The target is a tRNA methyltransferase from Bacillaceae, possibly a single domain of it. All structures and outcomes here are computed, and none has been confirmed by experiment.

Target: MNPIQLQLVNFKLNRITTDELLQLSKQYNITLSEKDAKKIVQILKQENIDIANQTQRKRILMKISREVSPAVASRVNKLILSFLNE

Starting antibody Fv: VH: QVQLQQSGPGLVKPSQTLSLTCGISGDSISSVGVAWNWLRQSPSRGLEWLGRTFYYRKWNNDYAVSMKSRITINPDTSRNQFSLQLNSVTPEDTAVYYCARLRYSFPAVSGGYFDVWGRGTLVTVSS VL: QSVLTQPPSASGTPGQRVTISCSGSSSLSGKTLINWYQQVPGKPPKLLIYYNNKRPSGVSDRFSGSKSGTSASLAISGLQSEDEADYYCEADDSSKNEHVFGGGTKLTVL

Co-folded model of the target and the binder:
Amino acid sequence: MNPIQLQLVNFKLNRITTDELLQLSKQYNITLSEKDAKKIVQILKQENIDIANQTQRKRILMKISREVSPAVASRVNKLILSFLNE
Amino acid sequence: QVQLQQSGPGLVKPSQTLSLTCGISGDSISSVGVAWNWLRQSPSRGLEWLGRTFYYRKWNNDYAVSMKSRITINPDTSRNQFSLQLNSVTPEDTAVYYCARLRYSFPAVSGGYFDVWGRGTLVTVSS
Amino acid sequence: QSVLTQPPSASGTPGQRVTISCSGSSSLSGKTLINWYQQVPGKPPKLLIYYNNKRPSGVSDRFSGSKSGTSASLAISGLQSEDEADYYCEADDSSKNEHVFGGGTKLTVL
């Protein structure tokens, strides 16, 4: 991903709403409930997100696994990987 | 409605510096997901991308390899405009010069597209 | 040696469907997104199709784009006299971190 693509992605992630996260999950055919999406958005708001930061991604996925569920964390990881491979 | 207003001289002598300015209305030069570009068009070379400036954590520039040694693109945030300077011009630099906004659409992570163009400035390099 | 190759001209009669091809060189990946621009004489290029097949707001649905591998196509249905213009394909060449344009196709409406 080049710097301008990272700018756009990080800007949207740091301002992402529950509805936007649900729309993104549907676009990549990843199941995510509204309740779980709300919790994920709250976790994302705790930090300034940089999608290129692998250490941060691992830490956030661990928070989702503990605070939501391991199954949800696995699906979020698939969503991230599908999004980054585009 | 975003518009780009170009200004600068239309005649430049060989070996001198070509200077153009592009003013932005309806958007901010610091906007996310866009880059501010210069291009040119001539009968012999067609449409050519010259370079861009954009903000990500700091101001960034990308220049075409063929232009790198002669080109500078500078943002001016206080005036909401960006400039082109092309040094050591020759008659081969005669072209219509365009400024354009490159946009990236989330969630696509590759490419971009030029969605807004200035009207163009014919620059003739002649003694 | 253009990275993107277009036929120099195309023609059609009013009401017909015309296609304009854009062939990418082997240096472009199959994931490369192709954009299309219309240029009426004396005016700047105008975005017509982006990301292979998407239309910006205000562009007629008579215009459509497609891509297969490194080859792209612009289709104009219901051809009209105002469609007479130059058409350019464009891509971000990631190997050079530069934007490249095809040579353009002059469309004549007969």
């Amino acid at each position: 991903m080049n710097p301008i693509q990272l700018q756009l992605v990080n800007f949207k992630l740091n301002r992402i709403t529950t509805d936007e996260l649900l729309q993104l999950s549907k676009q990549y055919n990843i199941t995510l409930s509204e309740k779980d999406a709300k919790k994920i958005v709250q976790i994302l708001k705790q930090e300034n997100i940089d999608i290129a930061n692998q250490t941060q991604r691992k830490r956030i996925l661990m928070k989702i696994s503990r605070e939501v569920s391991p199954a949800v964390a696995s699906r979020v990881n698939k969503l991230i990987l599908s999004f980054l491979n585009e | 409605q975003v518009q780009l207003q170009q200004s600068g001289p239309g005649l430049v002598k060989p070996s001198q510096t070509l200077s153009l300015t592009c003013g932005i209305s309806g958007d901010s030069i610091s906007s996310v997901g866009v880059a501010w570009n210069w291009l040119r068009q001539s009968p012999s070379r067609g449409l050519e991308w010259l370079g861009r400036t954009f903000y990500y954590r700091k101001w960034n520039n990308d220049y075409a390899v063929s232009m790198k040694s002669r080109i500078t693109i500078n943002p001016d945030t206080s005036r909401n405009q960006f400039s082109l300077q092309l040094n050591s011009v020759t008659p081969e630099d005669t072209a219509v010069y365009y400024c354009a906004r490159l946009r990236y659409s989330f969630p696509a992570v590759s490419g971009g597209y030029f969605d807004v163009w200035g009207r163009g400035t014919l620059v003739t390099v002649s003694s | 040696q253009s990275v993107l190759t277009q036929p120099p001209s195309a023609s059609g009669t009013p009401g017909q469907r015309v296609t304009i091809s854009c062939s990418g060189s082997s240096s472009l990946s199959g994931k490369t997104l192709i954009n299309w621009y219309q240029q009426v004489p004396g005016k700047p290029p105008k975005l017509l199709i982006y990301y292979n097949n998407k239309r910006p707001s205000g562009v007629s649905d008579r215009f459509s784009g497609s891509k297969s591998g490194t080859s792209a196509s612009l289709a104009i249905s219901g051809l009209q006299s105002e469609d007479e213009a130059d058409y350019y394909c464009e891509a971000d060449d990631s190997s050079k971190n530069e934007h490249v344009f095809g040579g353009g196709t002059k469309l004549t409406v007969l």

Residues are numbered sequentially along each chain, with HC and LC marking the binder's heavy and light chains. The HC loops gather around a helix near the target's N-terminus. In CDR-H1 and CDR-H2, HC V32, F54 and Y56 cover target P3, I4, L6, Q7 and F11, while HC R57 forms a salt bridge with target D50. In CDR-H3, HC Y104 lies against target I4 and Q5, and HC F106 against target L8, V9, K12, L24 and F83. Each mutant is compared with the template, the best design so far.

## Mostly CDR-H2

Problem: Does HC Y55M/Y56F/R57T/S105V improve predicted binding?

Solution: No, it is a large regression, with no reliable pose. HC Y56F removes the hydroxyl that can hydrogen-bond to target N10, and HC R57T removes the charge paired with target D50. Either loss could matter, but neither is tested alone.

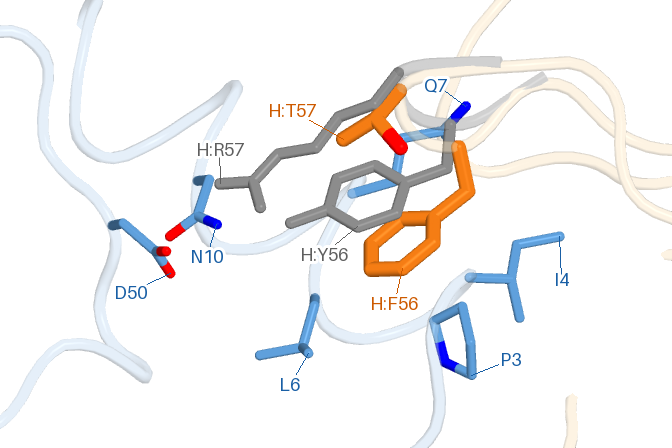
HC Y56F/R57T overlaid on the starting pose near target P3, Q7, N10 and D50, with old side chains gray, new ones orange and target residues blue. The close-ups each come from a single predicted structure, whose polar contacts are dashed; the text follows the consensus of the predictions, so the two can differ.

## Across the heavy-chain loops

Problem: With HC V34P/Y56F/Y104R, would you expect a stronger or weaker binder?

Solution: Much weaker, and the model cannot place it confidently. The HC Y56 hydroxyl goes again, proline constrains CDR-H1, and a charged arginine replaces the ring lying on target I4 and Q5. Any of these might contribute.

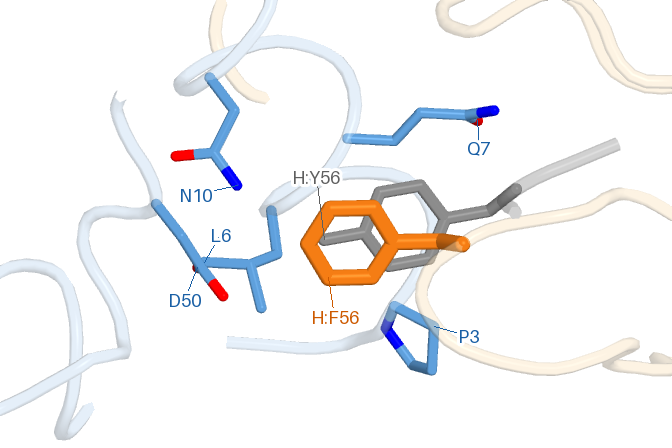
HC Y56F beside target P3, L6, Q7 and N10.

## Glutamine in CDR-H3

Problem: If we introduce HC Y104Q, should we expect improvement?

Solution: No, expect a decline, with an uncertain pose. Glutamine can hydrogen-bond but lacks tyrosine's broad face, which suggests that the ring's packing against target I4 and Q5 matters.

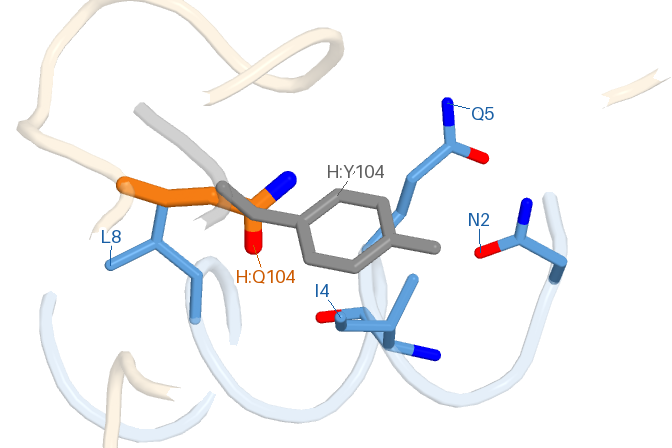
HC Y104Q near target N2, I4, Q5 and L8.

## Phenylalanine in CDR-H1

Problem: How would you describe the predicted impact of HC V34F on binding?

Solution: Negative, most likely. The valine only grazes target I4 and Q7, and the mutant has no dependable pose. Perhaps this edge position lacks room for a ring.

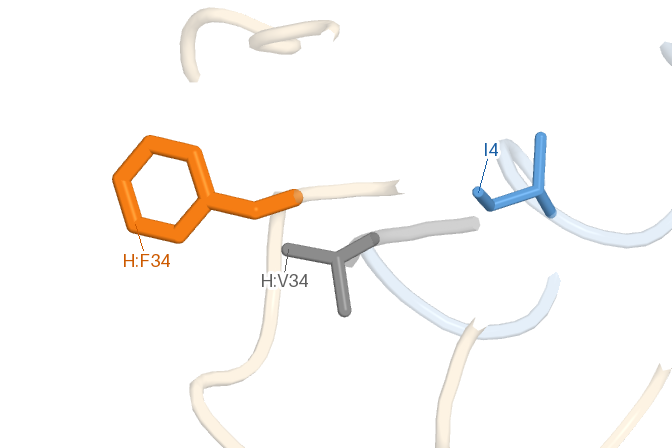
HC V34F beside target I4.

## CDR-H1 and CDR-L3

Problem: Is predicted binding preserved with HC S30T/V34T and LC S94N?

Solution: Preserved and improved, so this becomes the template. HC T30 brushes target Q7, HC T34 brushes target I4, and LC N94 makes no steady contact.

The larger shifts occur nearby. HC V32, R52 and V109 gain packing on target L8, I4 and Q5, respectively, while HC F106 leaves target L24 and HC V109 leaves target F83 and E86. The binder may sit more snugly on the N-terminal helix, though no single mutation can take the credit.

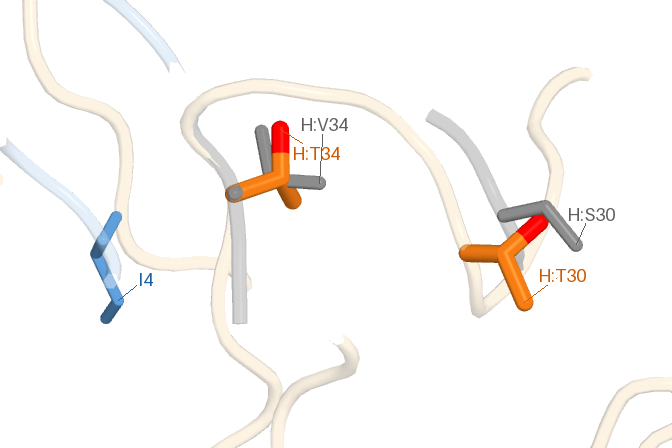
HC S30T/V34T with target I4.

## Tryptophan in CDR-H3

Problem: What does HC F106W do to predicted binding?

Solution: It enhances binding, and the mutation joins the template. Tryptophan keeps target V9, K12 and F83, and trades target L8 for L24, while HC V109 loses its packing on target Q5. The larger ring plausibly fills this mostly hydrophobic patch better.

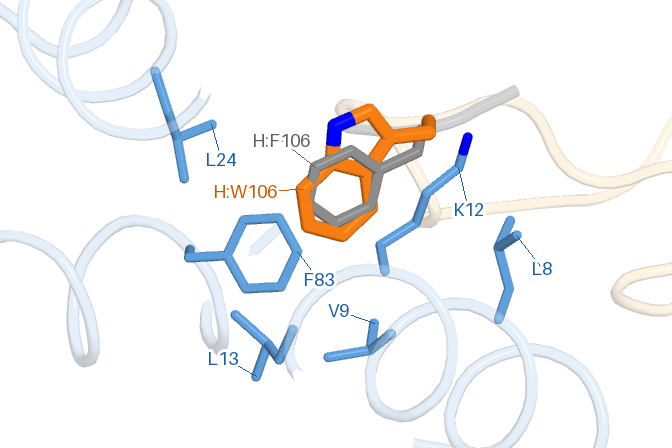
HC F106W among target L8, V9, K12, L24 and F83.

## Charges around the interface

Problem: Does HC N60R/R103T/S105K with LC D92E improve the modelled binding?

Solution: Yes, and all four mutations are carried forward. LC E92 hydrogen-bonds to target N2, which the shorter aspartate did not reach. HC R60 only skims target P3, HC K105 skims target L8 as serine did, and HC T103 has no steady contact. The new bond is an appealing explanation, but it is not isolated.

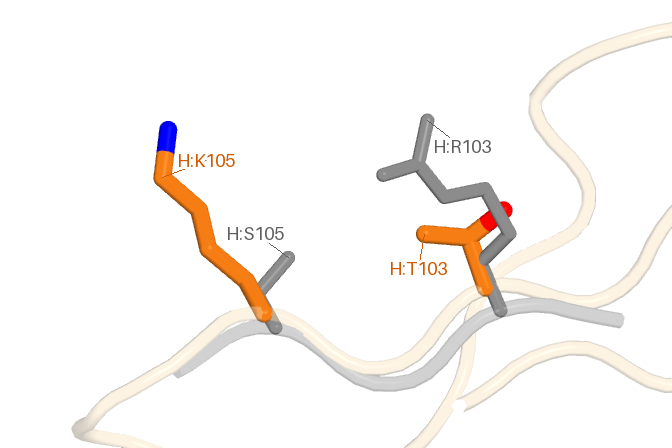
HC R103T/S105K, with no target residue close enough to be drawn.

## Valine in CDR-H3

Problem: Would you expect HC P107V to bind more strongly or more weakly?

Solution: More weakly. Valine keeps proline's packing on target L24, adds target Q27, and makes backbone hydrogen bonds to target Q27 and Y28. Elsewhere, however, HC G33 loses its bond to target Q7, and HC Y56 loses target L6 and N10. Proline may hold the loop in a shape that lets the other loops seat properly.

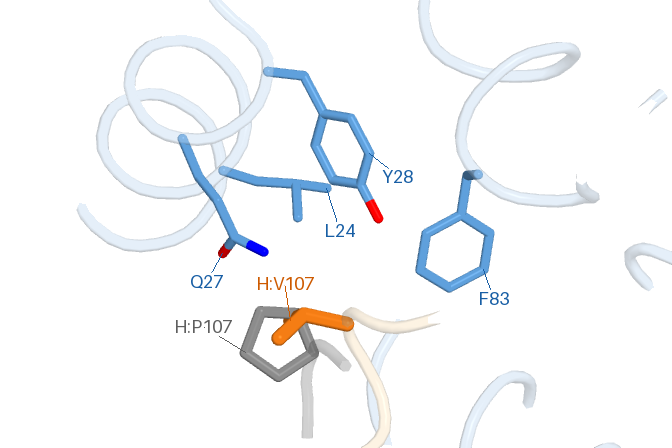
HC P107V near target L24, Q27, Y28 and F83.

## CDR-H2 and CDR-H3

Problem: Should we expect HC F54M/Y55K/R57S/Y104I to improve the binder?

Solution: No, expect a steep decline. HC M54 still covers target P3 and I4, and HC K55 keeps the backbone bond to target Q7. But HC S57 gives up the salt bridge to target D50, and HC I104, though it packs on target I4, Q5 and L8, loses the template tyrosine's hydrogen bond to target N2. HC V109 also slips off target L8 and V9. The added packing seems a poor exchange for these losses.

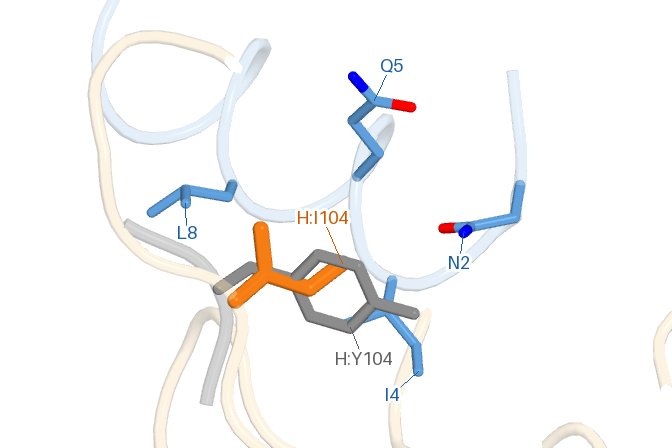
HC Y104I near target N2, I4, Q5 and L8.

## Around target I4

Problem: What is the predicted impact of HC F54V/Y56N/L102R/Y104R?

Solution: Most likely very negative, and no convincing pose emerges. The aromatic rings covering target P3 through Q7 disappear, and two arginines replace residues next to target I4. That probably suits its nonpolar side chain poorly.

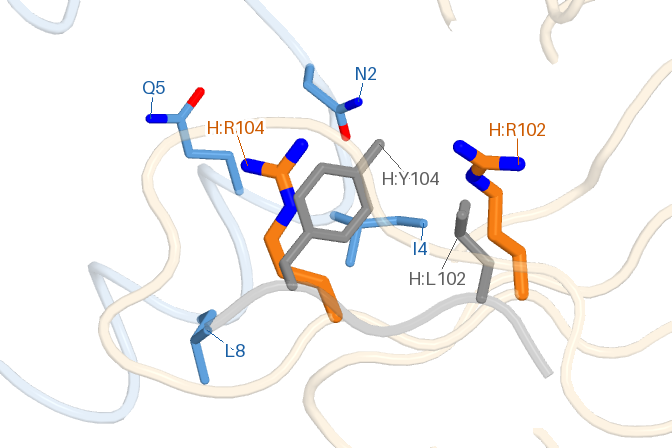
HC L102R/Y104R near target N2, I4, Q5 and L8.

## One change in each heavy-chain loop

Problem: Is modelled binding preserved in HC V32F/R52L/S110D?

Solution: No, it is greatly reduced, and the pose is unresolved. In the template, HC V32 fits against target Q7, L8 and F11, HC R52 rests on target I4, and HC S110 hydrogen-bonds to target Q5 and E86. Phenylalanine may crowd the first site, and aspartate may repel target E86.

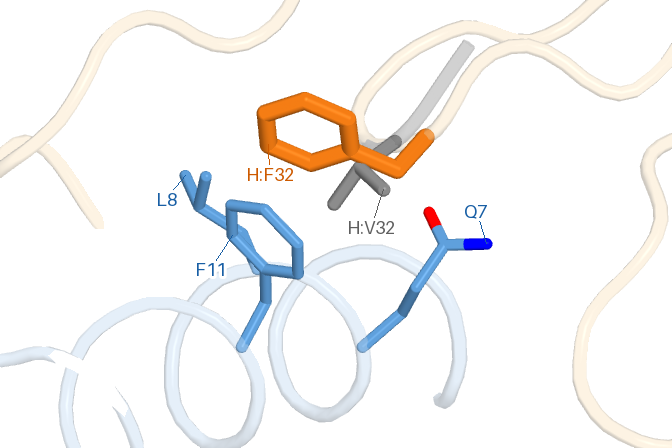
HC V32F beside target Q7, L8 and F11.

## Tyrosine in CDR-H2

Problem: What does HC R52Y do to computed binding?

Solution: It leaves binding about the same, so the template keeps arginine. Tyrosine also packs on target I4, although HC Y56 loses touch with target P3. This position appears to supply packing surface without needing a charge.

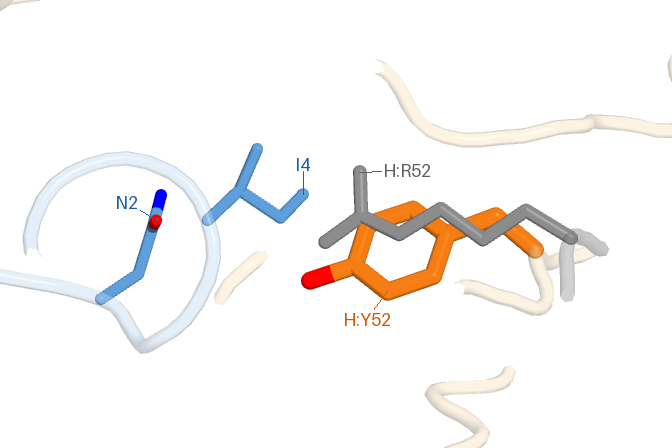
HC R52Y near target N2 and I4.

## Along CDR-H3

Problem: Does HC Y104I/P107D/A108E/V109L improve predicted binding?

Solution: No, it is a major regression without a trustworthy pose. Acidic residues replace the proline on target L24 and the alanine near target E86, risking buried charge and repulsion. The HC Y104 ring is also lost, and leucine must fit where HC V109 meets target L8 and V9. These effects cannot be separated.

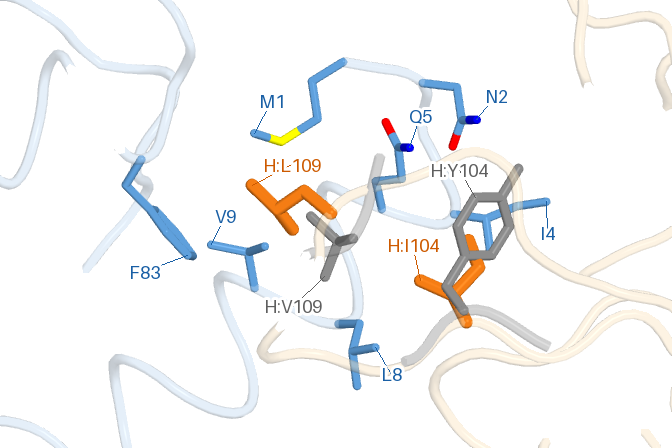
HC Y104I/V109L near target N2, I4, Q5, L8, V9 and F83.

## Histidine in CDR-H3

Problem: Would you predict a stronger or weaker binder from HC W106H?

Solution: Far weaker. Tryptophan lies against target V9, K12 and F83, whereas histidine merely grazes target L8. HC P107 shifts from target L24 to V9, and HC A35 and V109 lose target I4 and L8, respectively. A smaller, more polar ring apparently cannot anchor the loop here.

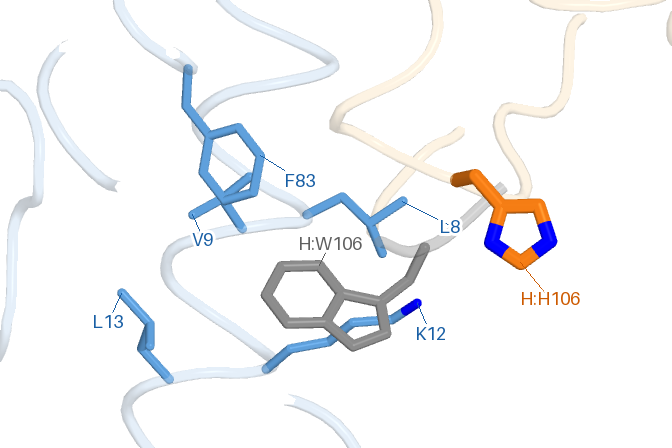
HC W106H among target L8, V9, K12, L13 and F83.

## Aromatic and basic residues

Problem: If we introduce HC F54Y/Y104K/K105H/W106K, should we expect improvement?

Solution: No, expect a sharp decline, with no credible pose. Lysines replace both CDR-H3 rings that pack on the target, and HC K106 would bring a like charge toward target K12. This agrees with the single mutations at HC 104 and 106, though the other changes may contribute.

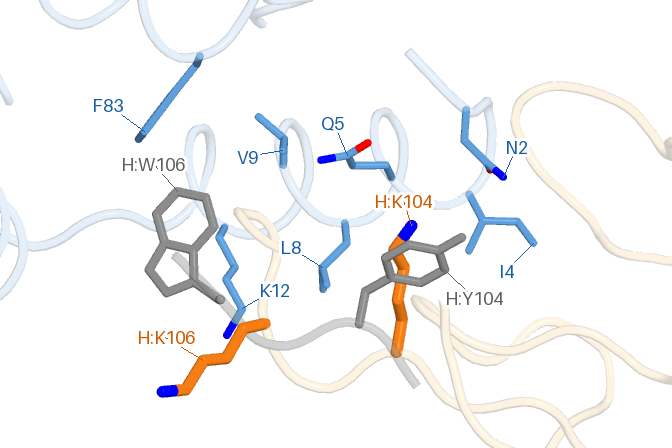
HC Y104K/W106K near target I4, Q5, V9, K12 and F83.

## Both chains

Problem: How would you describe the predicted impact of HC F54Y/K105S/W106F with LC E92D?

Solution: Negative, most likely. HC Y54 still packs on target P3 and I4, HC S105 still grazes target L8, and HC F106 touches more target residues than tryptophan does. Yet LC D92 loses the bond to target N2, and HC V109 leaves target L8. Three of these mutations undo parts of earlier gains, and a longer list of contacts need not mean a better fit.

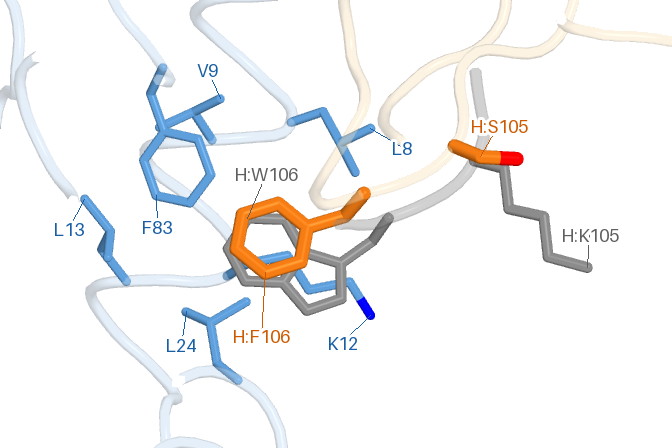
HC K105S/W106F near target L8, V9, K12, L24 and F83.

## Serine substitutions

Problem: Is predicted binding preserved with HC Y56S/P107S and LC N94S?

Solution: No, it is reduced. HC S56 only brushes target P3 and Q7, giving up tyrosine's packing and its bond to target N10. HC S107 trades target L24 for backbone bonds to target Q27 and Y28, and LC S94 makes no steady contact. As with HC P107V, the bond from HC G33 to target Q7 disappears, again suggesting that proline helps position the binder.

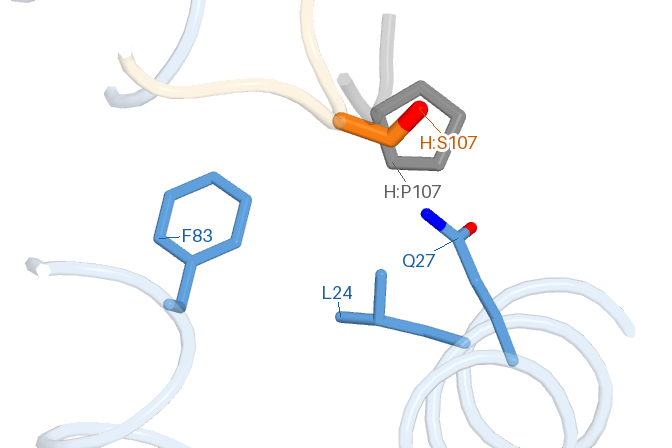
HC P107S near target L24, Q27 and F83.

## What this target wants

The best design carries HC S30T/V34T/N60R/R103T/S105K/F106W and LC D92E/S94N. Its predicted binding is far better than that of the start, and its modelled interface is moderately confident.

Final design: VH: QVQLQQSGPGLVKPSQTLSLTCGISGDSITSVGTAWNWLRQSPSRGLEWLGRTFYYRKWRNDYAVSMKSRITINPDTSRNQFSLQLNSVTPEDTAVYYCARLTYKWPAVSGGYFDVWGRGTLVTVSS VL: QSVLTQPPSASGTPGQRVTISCSGSSSLSGKTLINWYQQVPGKPPKLLIYYNNKRPSGVSDRFSGSKSGTSASLAISGLQSEDEADYYCEAEDNSKNEHVFGGGTKLTVL

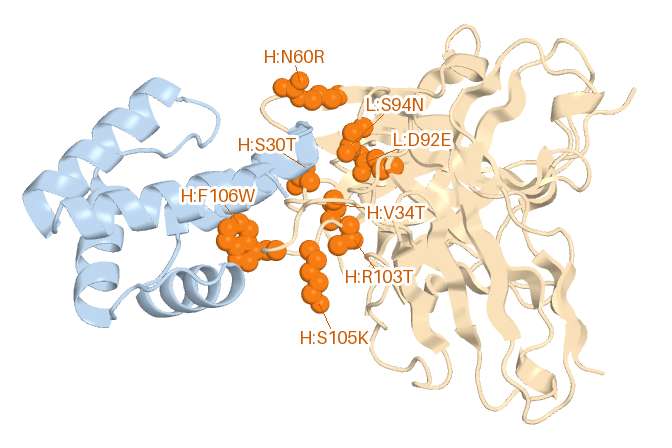
The final complex, with the target pale blue, the binder pale orange and the mutated side chains as orange spheres.

The predictions favor a large hydrophobic ring at HC 106, preferably tryptophan, against target V9, K12 and F83. They also favor tyrosine at HC 104 on target I4 and Q5, and proline at HC 107 beside target L24. Packing by HC V32, F54, Y56 and V109 covers much of the remaining helix face, and HC 52 accepts either arginine or tyrosine.

Polar links appear worth keeping, though their individual value is untested: HC Y56 to target N10, HC R57 to target D50, HC S110 to target E86, and both HC Y104 and LC E92 to target N2. Backbone bonds from HC G33 and Y55 hold target Q7.

The predictions argue against bulk at HC 34, against smaller or charged replacements for the CDR-H3 rings, and against new contacts with target Q27 and Y28 that come at the expense of the N-terminal helix.